Designing a minibinder against a Dabb family protein

A lone phenylalanine provides the only aromatic side chain in the binding site considered here, on a Dabb family protein from Clostridioides mangenotii. It sits on a helix with an isoleucine and a valine, among lysines and acidic residues, and a nearby loop adds an asparagine.

The target sequence is: MLSVNINARGGTMVRHVVFWNFDEKASTEEKFISSKKIKVDLENLGKIVNGVIEIKVSINPLSSSNVDIMLDSLFESEEDLINYQNHPEHKKIGEYVKSLMCSRKCFDSKE

The starting binder, 91 residues long, is: QSEAERERDMRKISKAVDKYIDMPPEDILKVTSEQIKKKFEDLAKKGLNKSTVELGYKLFMVLFKELKKRAAEAEGGGEEGAKKKKKKKKQ

Predicted structure:
């Protein structure tokens, strides 16, 4: 509901890409379960927050990859991205992710 | 048996169950625990390590039950039935 009141500005679409690596101490079973939980929770939040055009979390990288998880998302505007990131559920997911990962890289761009 | 082989088998298991994670609520509610069990039995028949398959099954069943719980809550709460009739597309 708050996004309806805040999103007054259409604007240039924004792509938001994030890469994570698991802490090296994470066990195979931790990686198996947590990667799927992260995918489910982030993608589900994207379905209920306004302004999310696309969202996909990829958790099965090929062996040529040097990152473990990728989020690839597209928002109607930069304001919509900020609203998604500030959502209380996003903050909870972020704390969970921080507890498991040793690195995060992010690339945001106008489309 | 080796750590590398175990990790390789877990990656195959993980990919094999991705479709359930991507299902919309009305579809995941139709999937039964027996169908999941048979899927994992088939993976073992394809040569994956049996104890690794059993571990993956136990881990995935925890998530599967959560997925069904969330899907049931979404169907019970939402009523605009026609709001999103789009099929999921892989391509």

All structures and binding effects described here are computed, and none has been measured.

The binder meets the target with two helices. Met10, Ile13 and Ser14 of helix 1 join Leu59 and Phe60 of helix 4 around target Phe32, while binder Ile21, Leu63 and Leu67 cover the stretch from target Lys36 to Val40. Binder Arg6, Asp18, Asp22 and Arg70 form salt bridges with target Glu29, Lys36, Lys39 and Asp41, respectively. Each variant is built on and compared with the current lead, the best design so far, which at first is the starting binder.

1. Q: What does Lys89Arg, near the end of binder helix 4, do? A: It is predicted to leave binding about the same. Neither lysine nor arginine keeps up a contact with the target here, and the positive charge is preserved, so the interface has little reason to respond. The starting binder remains the current lead.

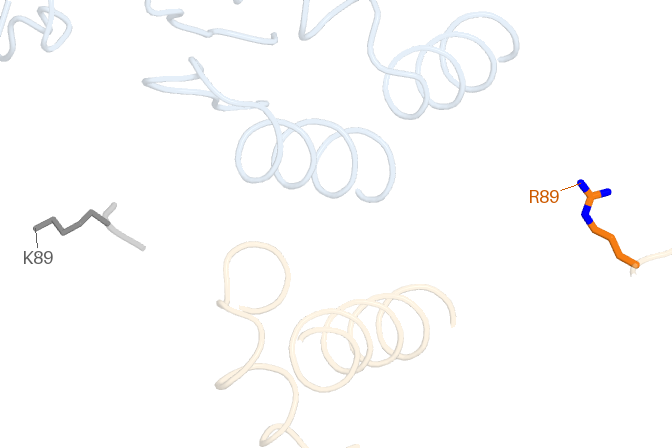
Lys89Arg, with the old binder laid onto the new pose, the old side chain gray and the new one orange; target residues, blue in close-ups, are too distant to be drawn here. Dashes in these pictures mark polar contacts in a single prediction; a bond that most other predictions lack is treated as absent in the text.

2. Q: How does Ser14Glu in helix 1 fare? A: It is predicted to weaken binding greatly and is dropped. The serine rests against target Phe32 and hydrogen bonds to target Lys36 and Asn60. The variant has no reliable modelled placement on the target. Although glutamate could in principle pair with the lysine, it may be too long or too charged to sit beside the aromatic ring.

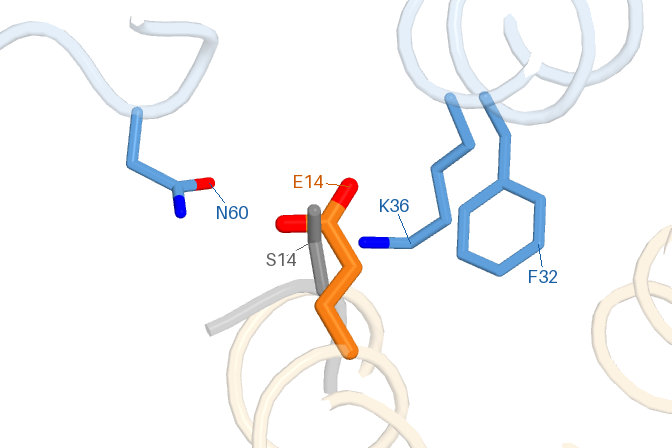
Ser14Glu with target Phe32, Lys36 and Asn60.

3. Q: What follows from Met10Arg, a turn earlier in helix 1? A: Predicted binding weakens sharply, so methionine stays. Its flexible, nonpolar chain lies against target Thr28 and Phe32, whereas with arginine the complex cannot be modelled with confidence. A plausible reason is the cost of drawing a charged group out of water onto a largely nonpolar surface.

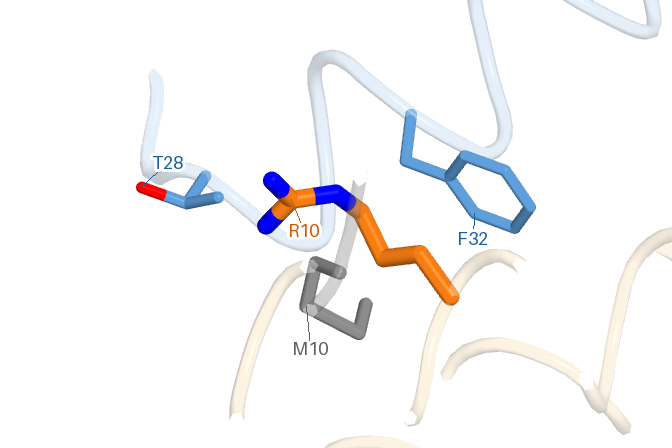
Met10Arg beside target Thr28 and Phe32.

4. Q: What happens with Arg70Phe in helix 4? A: This substitution is predicted to strengthen binding greatly. A salt bridge to target Asp41 gives way to packing against target Val40 and Asn44. Elsewhere, binder Val17 meets target Lys36, binder Leu63 reaches target Ile33, and binder Glu66 pairs with target Lys37. Covering surface here seems to be worth more than the old charge pair. The variant becomes the current lead.

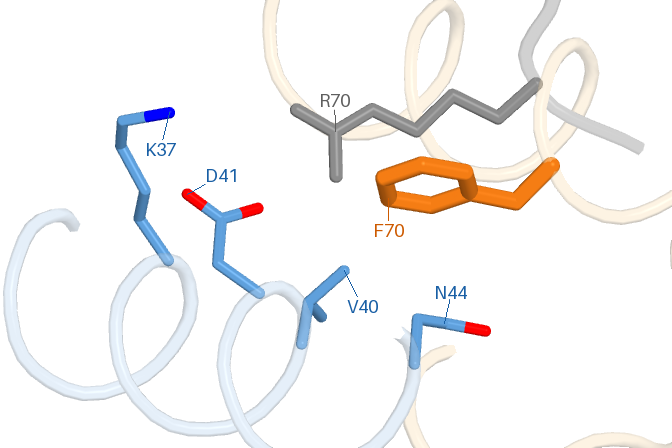
Arg70Phe among target Lys37, Val40, Asp41 and Asn44.

5. Q: How does the design respond to Ile13Tyr in helix 1? A: Binding is predicted to weaken substantially, and the current lead keeps Ile13. Isoleucine touches target Phe32, but tyrosine finds no lasting partner. Two aromatic rings pack only when their geometry allows it, and this longer side chain probably cannot use the space that isoleucine fills.

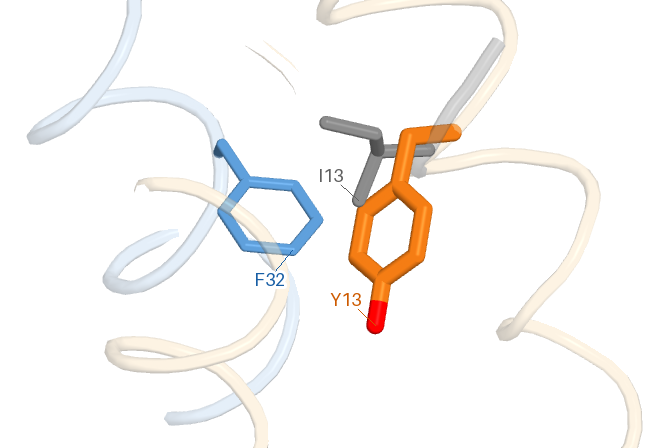
Ile13Tyr and target Phe32.

6. Q: What is the effect of Leu63Tyr in helix 4? A: It is predicted to weaken binding by a wide margin and is not kept. Leucine contacts target Ile33, Lys36, Lys37 and Val40, of which tyrosine retains only Lys37. Binder Ser14 gains hydrogen bonding to target Asn60, but binder Val17 and Asp18 lose their contacts with target Lys36. The bulky ring may fit poorly enough to shift helix 1 as well.

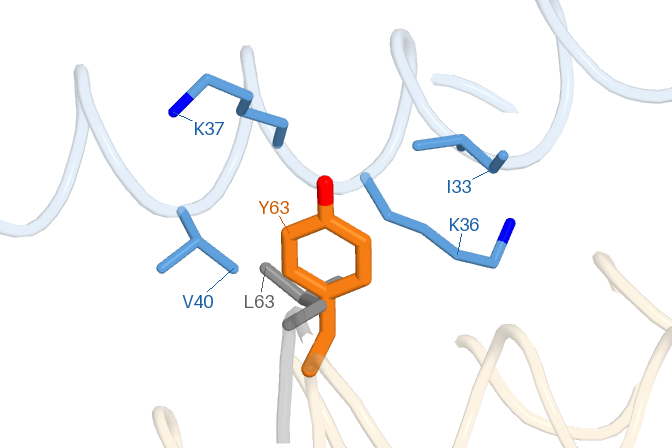
Leu63Tyr with target Ile33, Lys36, Lys37 and Val40.

7. Q: What do Ser14Met in helix 1 and Phe70Arg in helix 4 do together? A: The pair is predicted to weaken binding greatly, and neither is retained. Methionine lies against target Phe32 and Lys36, while arginine trades the packing on target Val40 and Asn44 for the Asp41 salt bridge. Binder Arg11 reaches target Phe32 as binder Ile13 and Leu59 leave it. Undoing the earlier gain at position 70 could explain the result, so methionine's share is unknown.

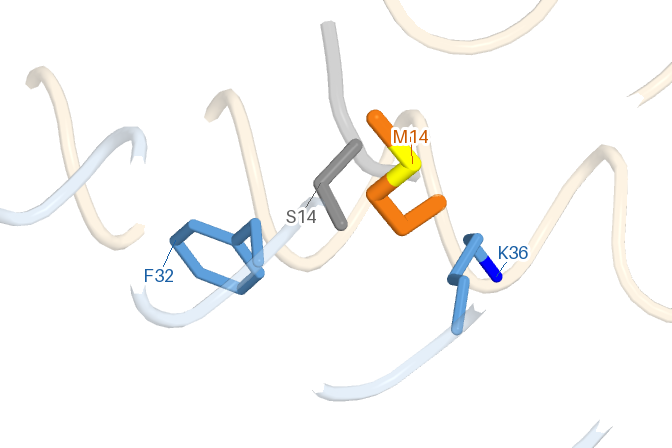
Ser14Met beside target Phe32 and Lys36.

8. Q: What comes of Asp18Glu, which lengthens an acidic side chain in helix 1? A: Predicted binding is essentially unchanged, and the current lead stands. Glutamate keeps the hydrogen bond to target Asn60 but loses the salt bridge to target Lys36. Among other shifts, binder Glu7 pairs with target Lys31 and binder Ile21 leaves target Val40. The gains and losses may roughly cancel.

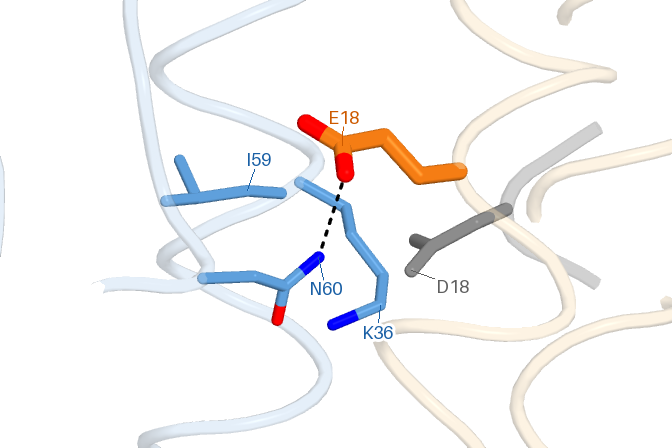
Asp18Glu with target Lys36, Ile59 and Asn60.

9. Q: How do Val17Arg in helix 1 and Leu59Lys in helix 4 fare? A: Together they are predicted to weaken binding severely, and both are discarded. In the current lead, valine touches target Lys36 and leucine covers target Phe32 and Ile33. No dependable bound arrangement emerges for the variant. Arginine may repel the target lysine, and the new lysine may put charge on a nonpolar patch, but these effects cannot be separated.

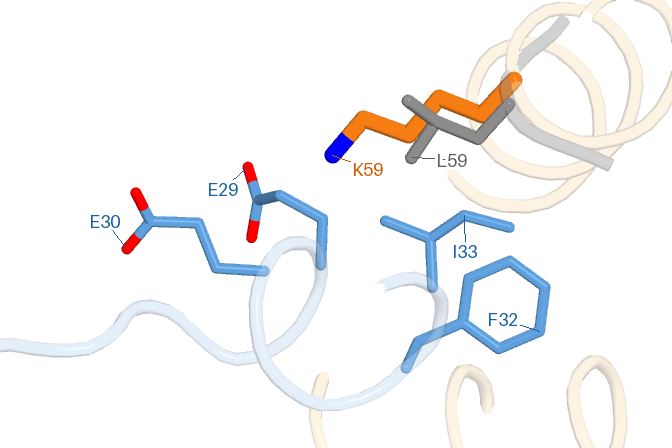
Leu59Lys, with the variant laid onto the earlier design's pose, near target Glu29, Glu30, Phe32 and Ile33.

10. Q: What does the charge reversal Arg6Glu in helix 1 do? A: It is predicted to weaken binding greatly, so arginine stays. The salt bridge with target Glu29 disappears, and the new glutamate makes no persistent contact. Replacing an attractive pair with two negative charges is the likely cause.

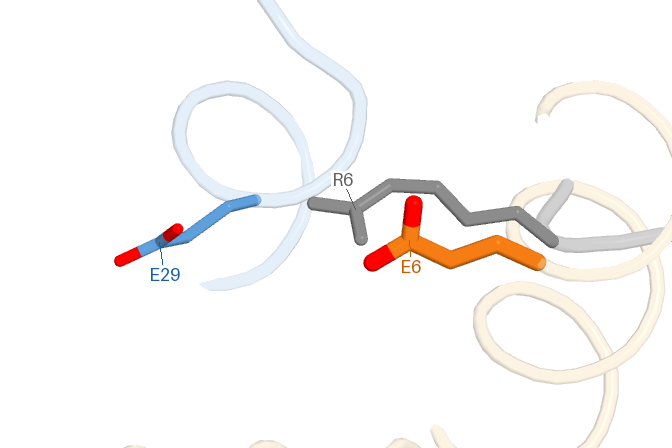
Arg6Glu and target Glu29.

11. Q: What about Leu55Phe in helix 4? A: The prediction is much weaker binding, and the variant is set aside. Both side chains lie against target Glu29, and binder Lys84 even gains contacts with target Lys47 and Ile48. The contacts do not explain this loss.

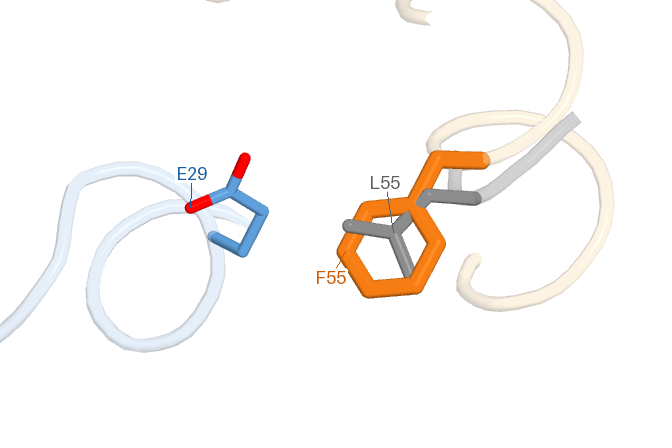
Leu55Phe beside target Glu29.

12. Q: How does Phe70Ile in helix 4 compare with the current lead? A: It is predicted to strengthen binding, and Ile70 is carried forward. Isoleucine stays against target Asn44 but gives up the contact with target Val40, so contacts alone do not account for the gain. The position may favor nonpolar character, with a compact side chain easier to accommodate than a ring.

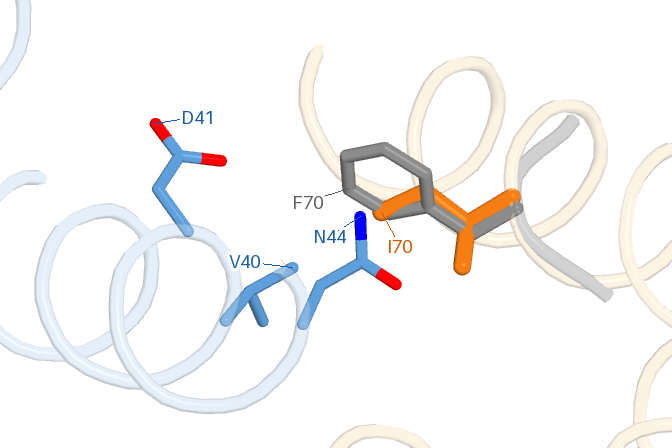
Phe70Ile with target Val40, Asp41 and Asn44.

13. Q: What happens when Leu63Glu places an acid on helix 4 near two target lysines? A: Binding is predicted to weaken, and leucine is kept. Glutamate forms no stable pair with either lysine and loses leucine's packing on target Ile33, Lys36, Lys37 and Val40. Binder Asp18 also loses its salt bridge to target Lys36. Lysines have long hydrocarbon stems, which here probably serve as nonpolar surface.

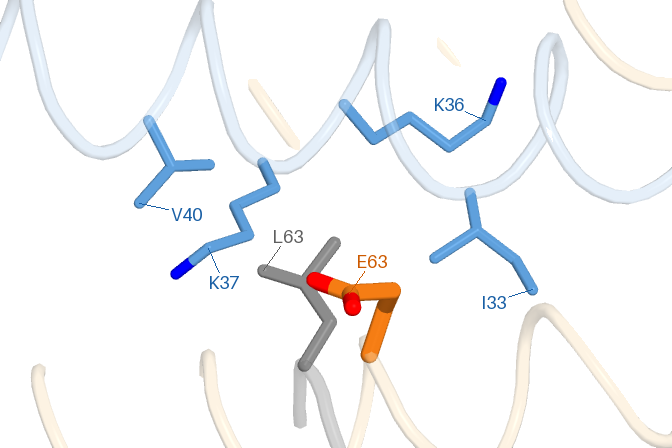
Leu63Glu among target Ile33, Lys36, Lys37 and Val40.

14. Q: What is the result of Leu59Ile with Glu66Lys, both in helix 4? A: They are predicted to weaken binding sharply and are not adopted. Isoleucine keeps contact with target Glu29 and Ile33 but misses Phe32. At position 66, glutamate pairs with target Lys37 while lying near the like charge of target Asp41, and lysine reverses those relationships. Binder Leu63 also loses target Ile33 and Lys37. Poorer packing may be responsible, though neither substitution can be singled out.

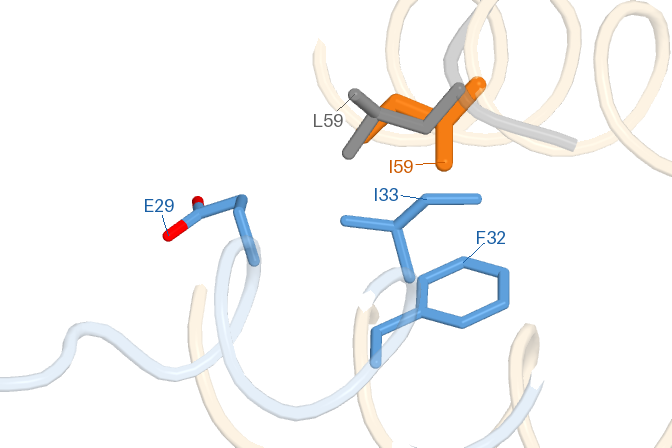
Leu59Ile with target Glu29, Phe32 and Ile33.

15. Q: What does Lys89Arg do now that the current lead carries Ile70? A: Again, binding is predicted to stay about level. Neither side chain at this end of helix 4 engages the target consistently, and lysine remains.

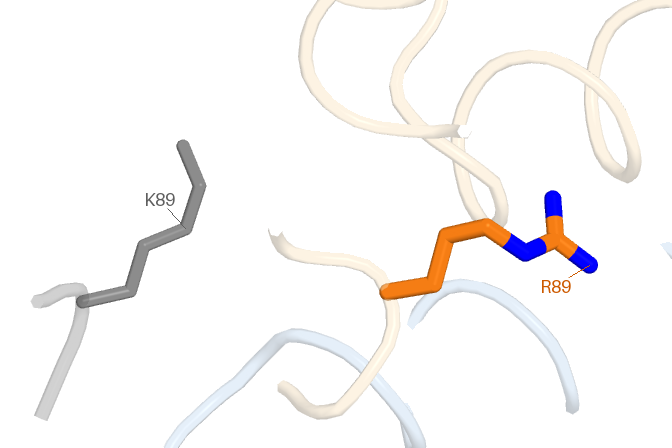
Lys89Arg, with the old binder laid onto the new pose and no target residue near enough to draw.

16. Q: How does Lys84Ala, which removes a charge from helix 4, fare? A: It makes no appreciable difference to predicted binding and is not carried forward. Lys84 has no regular target partner in the current lead, and neither does alanine, so shortening the side chain presumably takes nothing from the interface.

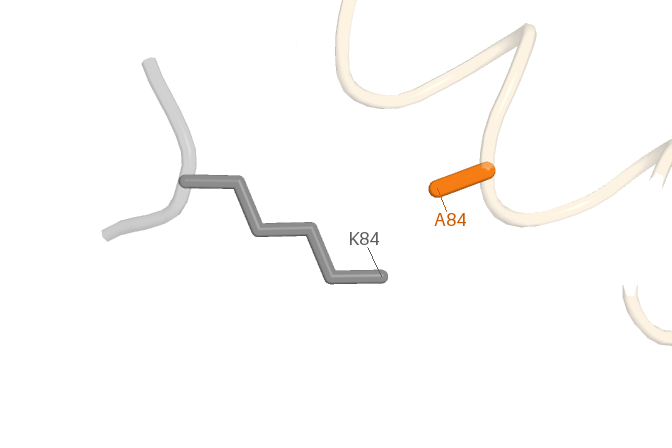
Lys84Ala, with the old binder laid onto the new pose and no target residue within drawing range.

17. Q: What follows from Ile13Phe in helix 1 with Lys90Asn in helix 4? A: The combination is predicted to weaken binding, leaving the current lead in place. Position 13 switches from target Phe32 to Ile33, while binder Leu59 loses target Phe32 and binder Leu63 loses target Ile33. Position 90 has no sustained contact in either form. The ring is the likelier cause, given the result with Ile13Tyr, but it is not tested alone.

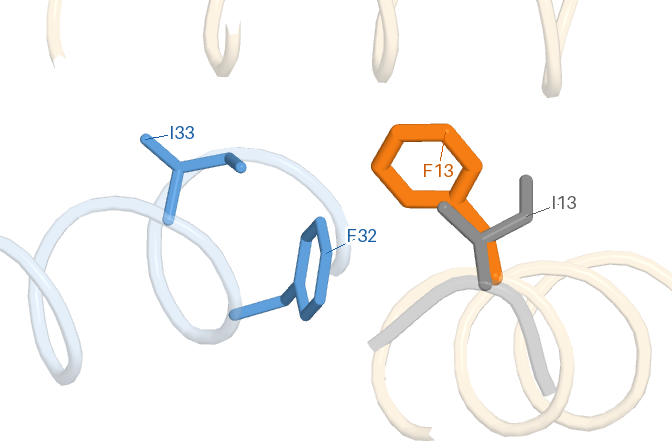
Ile13Phe beside target Phe32 and Ile33.

18. Q: What do Met10Tyr and Ile21Leu, both in helix 1, do together? A: They are predicted to strengthen binding, and both enter the current lead. Tyrosine keeps methionine's contacts with target Thr28 and Phe32 and adds Glu29. Leucine holds target Lys36 and Lys39 but releases Val40, and binder Ser14 and Val17 lose some contact too. The broad tyrosine ring may outweigh these losses, although the credit belongs to the pair.

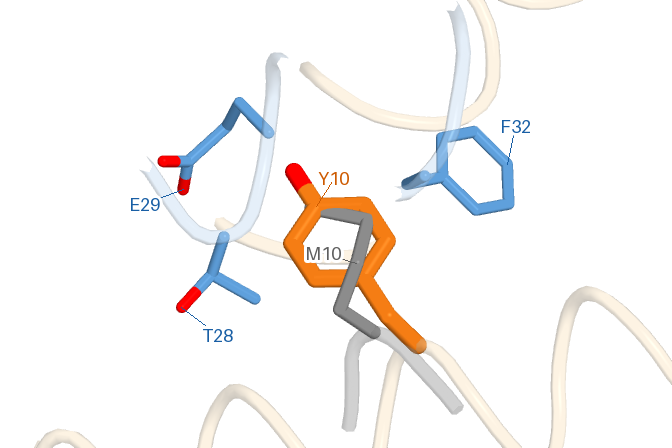
Met10Tyr with target Thr28, Glu29 and Phe32.

19. Q: How does the design respond to Tyr10Leu in helix 1? A: Predicted binding weakens, so tyrosine stays. Leucine touches target Thr28 and Glu29 but not Phe32, and contacts gained by binder Glu7, Ser14 and Val17 apparently do not compensate. Since both methionine and tyrosine meet target Phe32, reaching that ring may be what matters here.

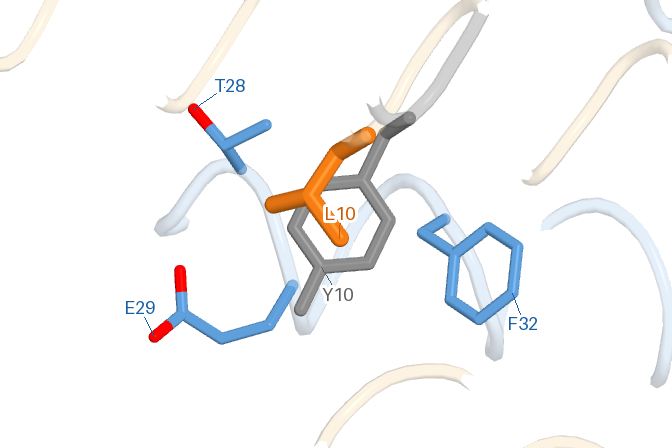
Tyr10Leu with target Thr28, Glu29 and Phe32.

The best design overall is variant 18, which carries Met10Tyr, Ile21Leu and Arg70Ile relative to the start. It is predicted to bind much more strongly than the starting binder, and its interface is modelled with confidence.

Its sequence is: QSEAERERDYRKISKAVDKYLDMPPEDILKVTSEQIKKKFEDLAKKGLNKSTVELGYKLFMVLFKELKKIAAEAEGGGEEGAKKKKKKKKQ

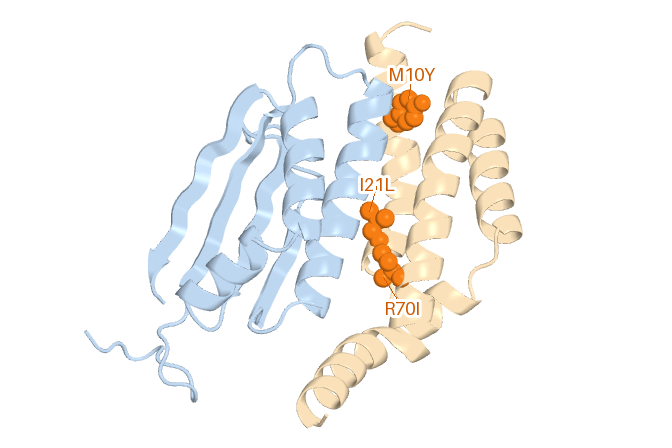
The whole final complex, with the target pale blue, the binder pale orange and the side chains that differ from the start as orange spheres.

The predictions favor a binder that covers target Phe32, Ile33, Val40 and the neighboring lysine stems with well-fitted, largely nonpolar side chains. Around target Phe32, that means tyrosine over leucine at binder position 10, isoleucine at 13 and leucine at 59, though position 59 is changed only in paired substitutions. Further along, binder position 63 suits leucine, and position 70 prefers isoleucine to phenylalanine and either to arginine. Leucine at 21 belongs to the best design, but its separate contribution is unknown.

Around this core, the predictions favor a positive side chain at binder position 6, facing target Glu29, and a small polar serine at 14. Either acid serves at 18, and the best design keeps salt bridges from binder Asp22 and Glu66 to target Lys39 and Lys37. Binder positions 84 and 89 are indifferent to the substitutions tried. The predictions argue against glutamate at 6, 14 or 63, arginine at 10 or 70, and the aromatic rings tried at 13, 55 and 63.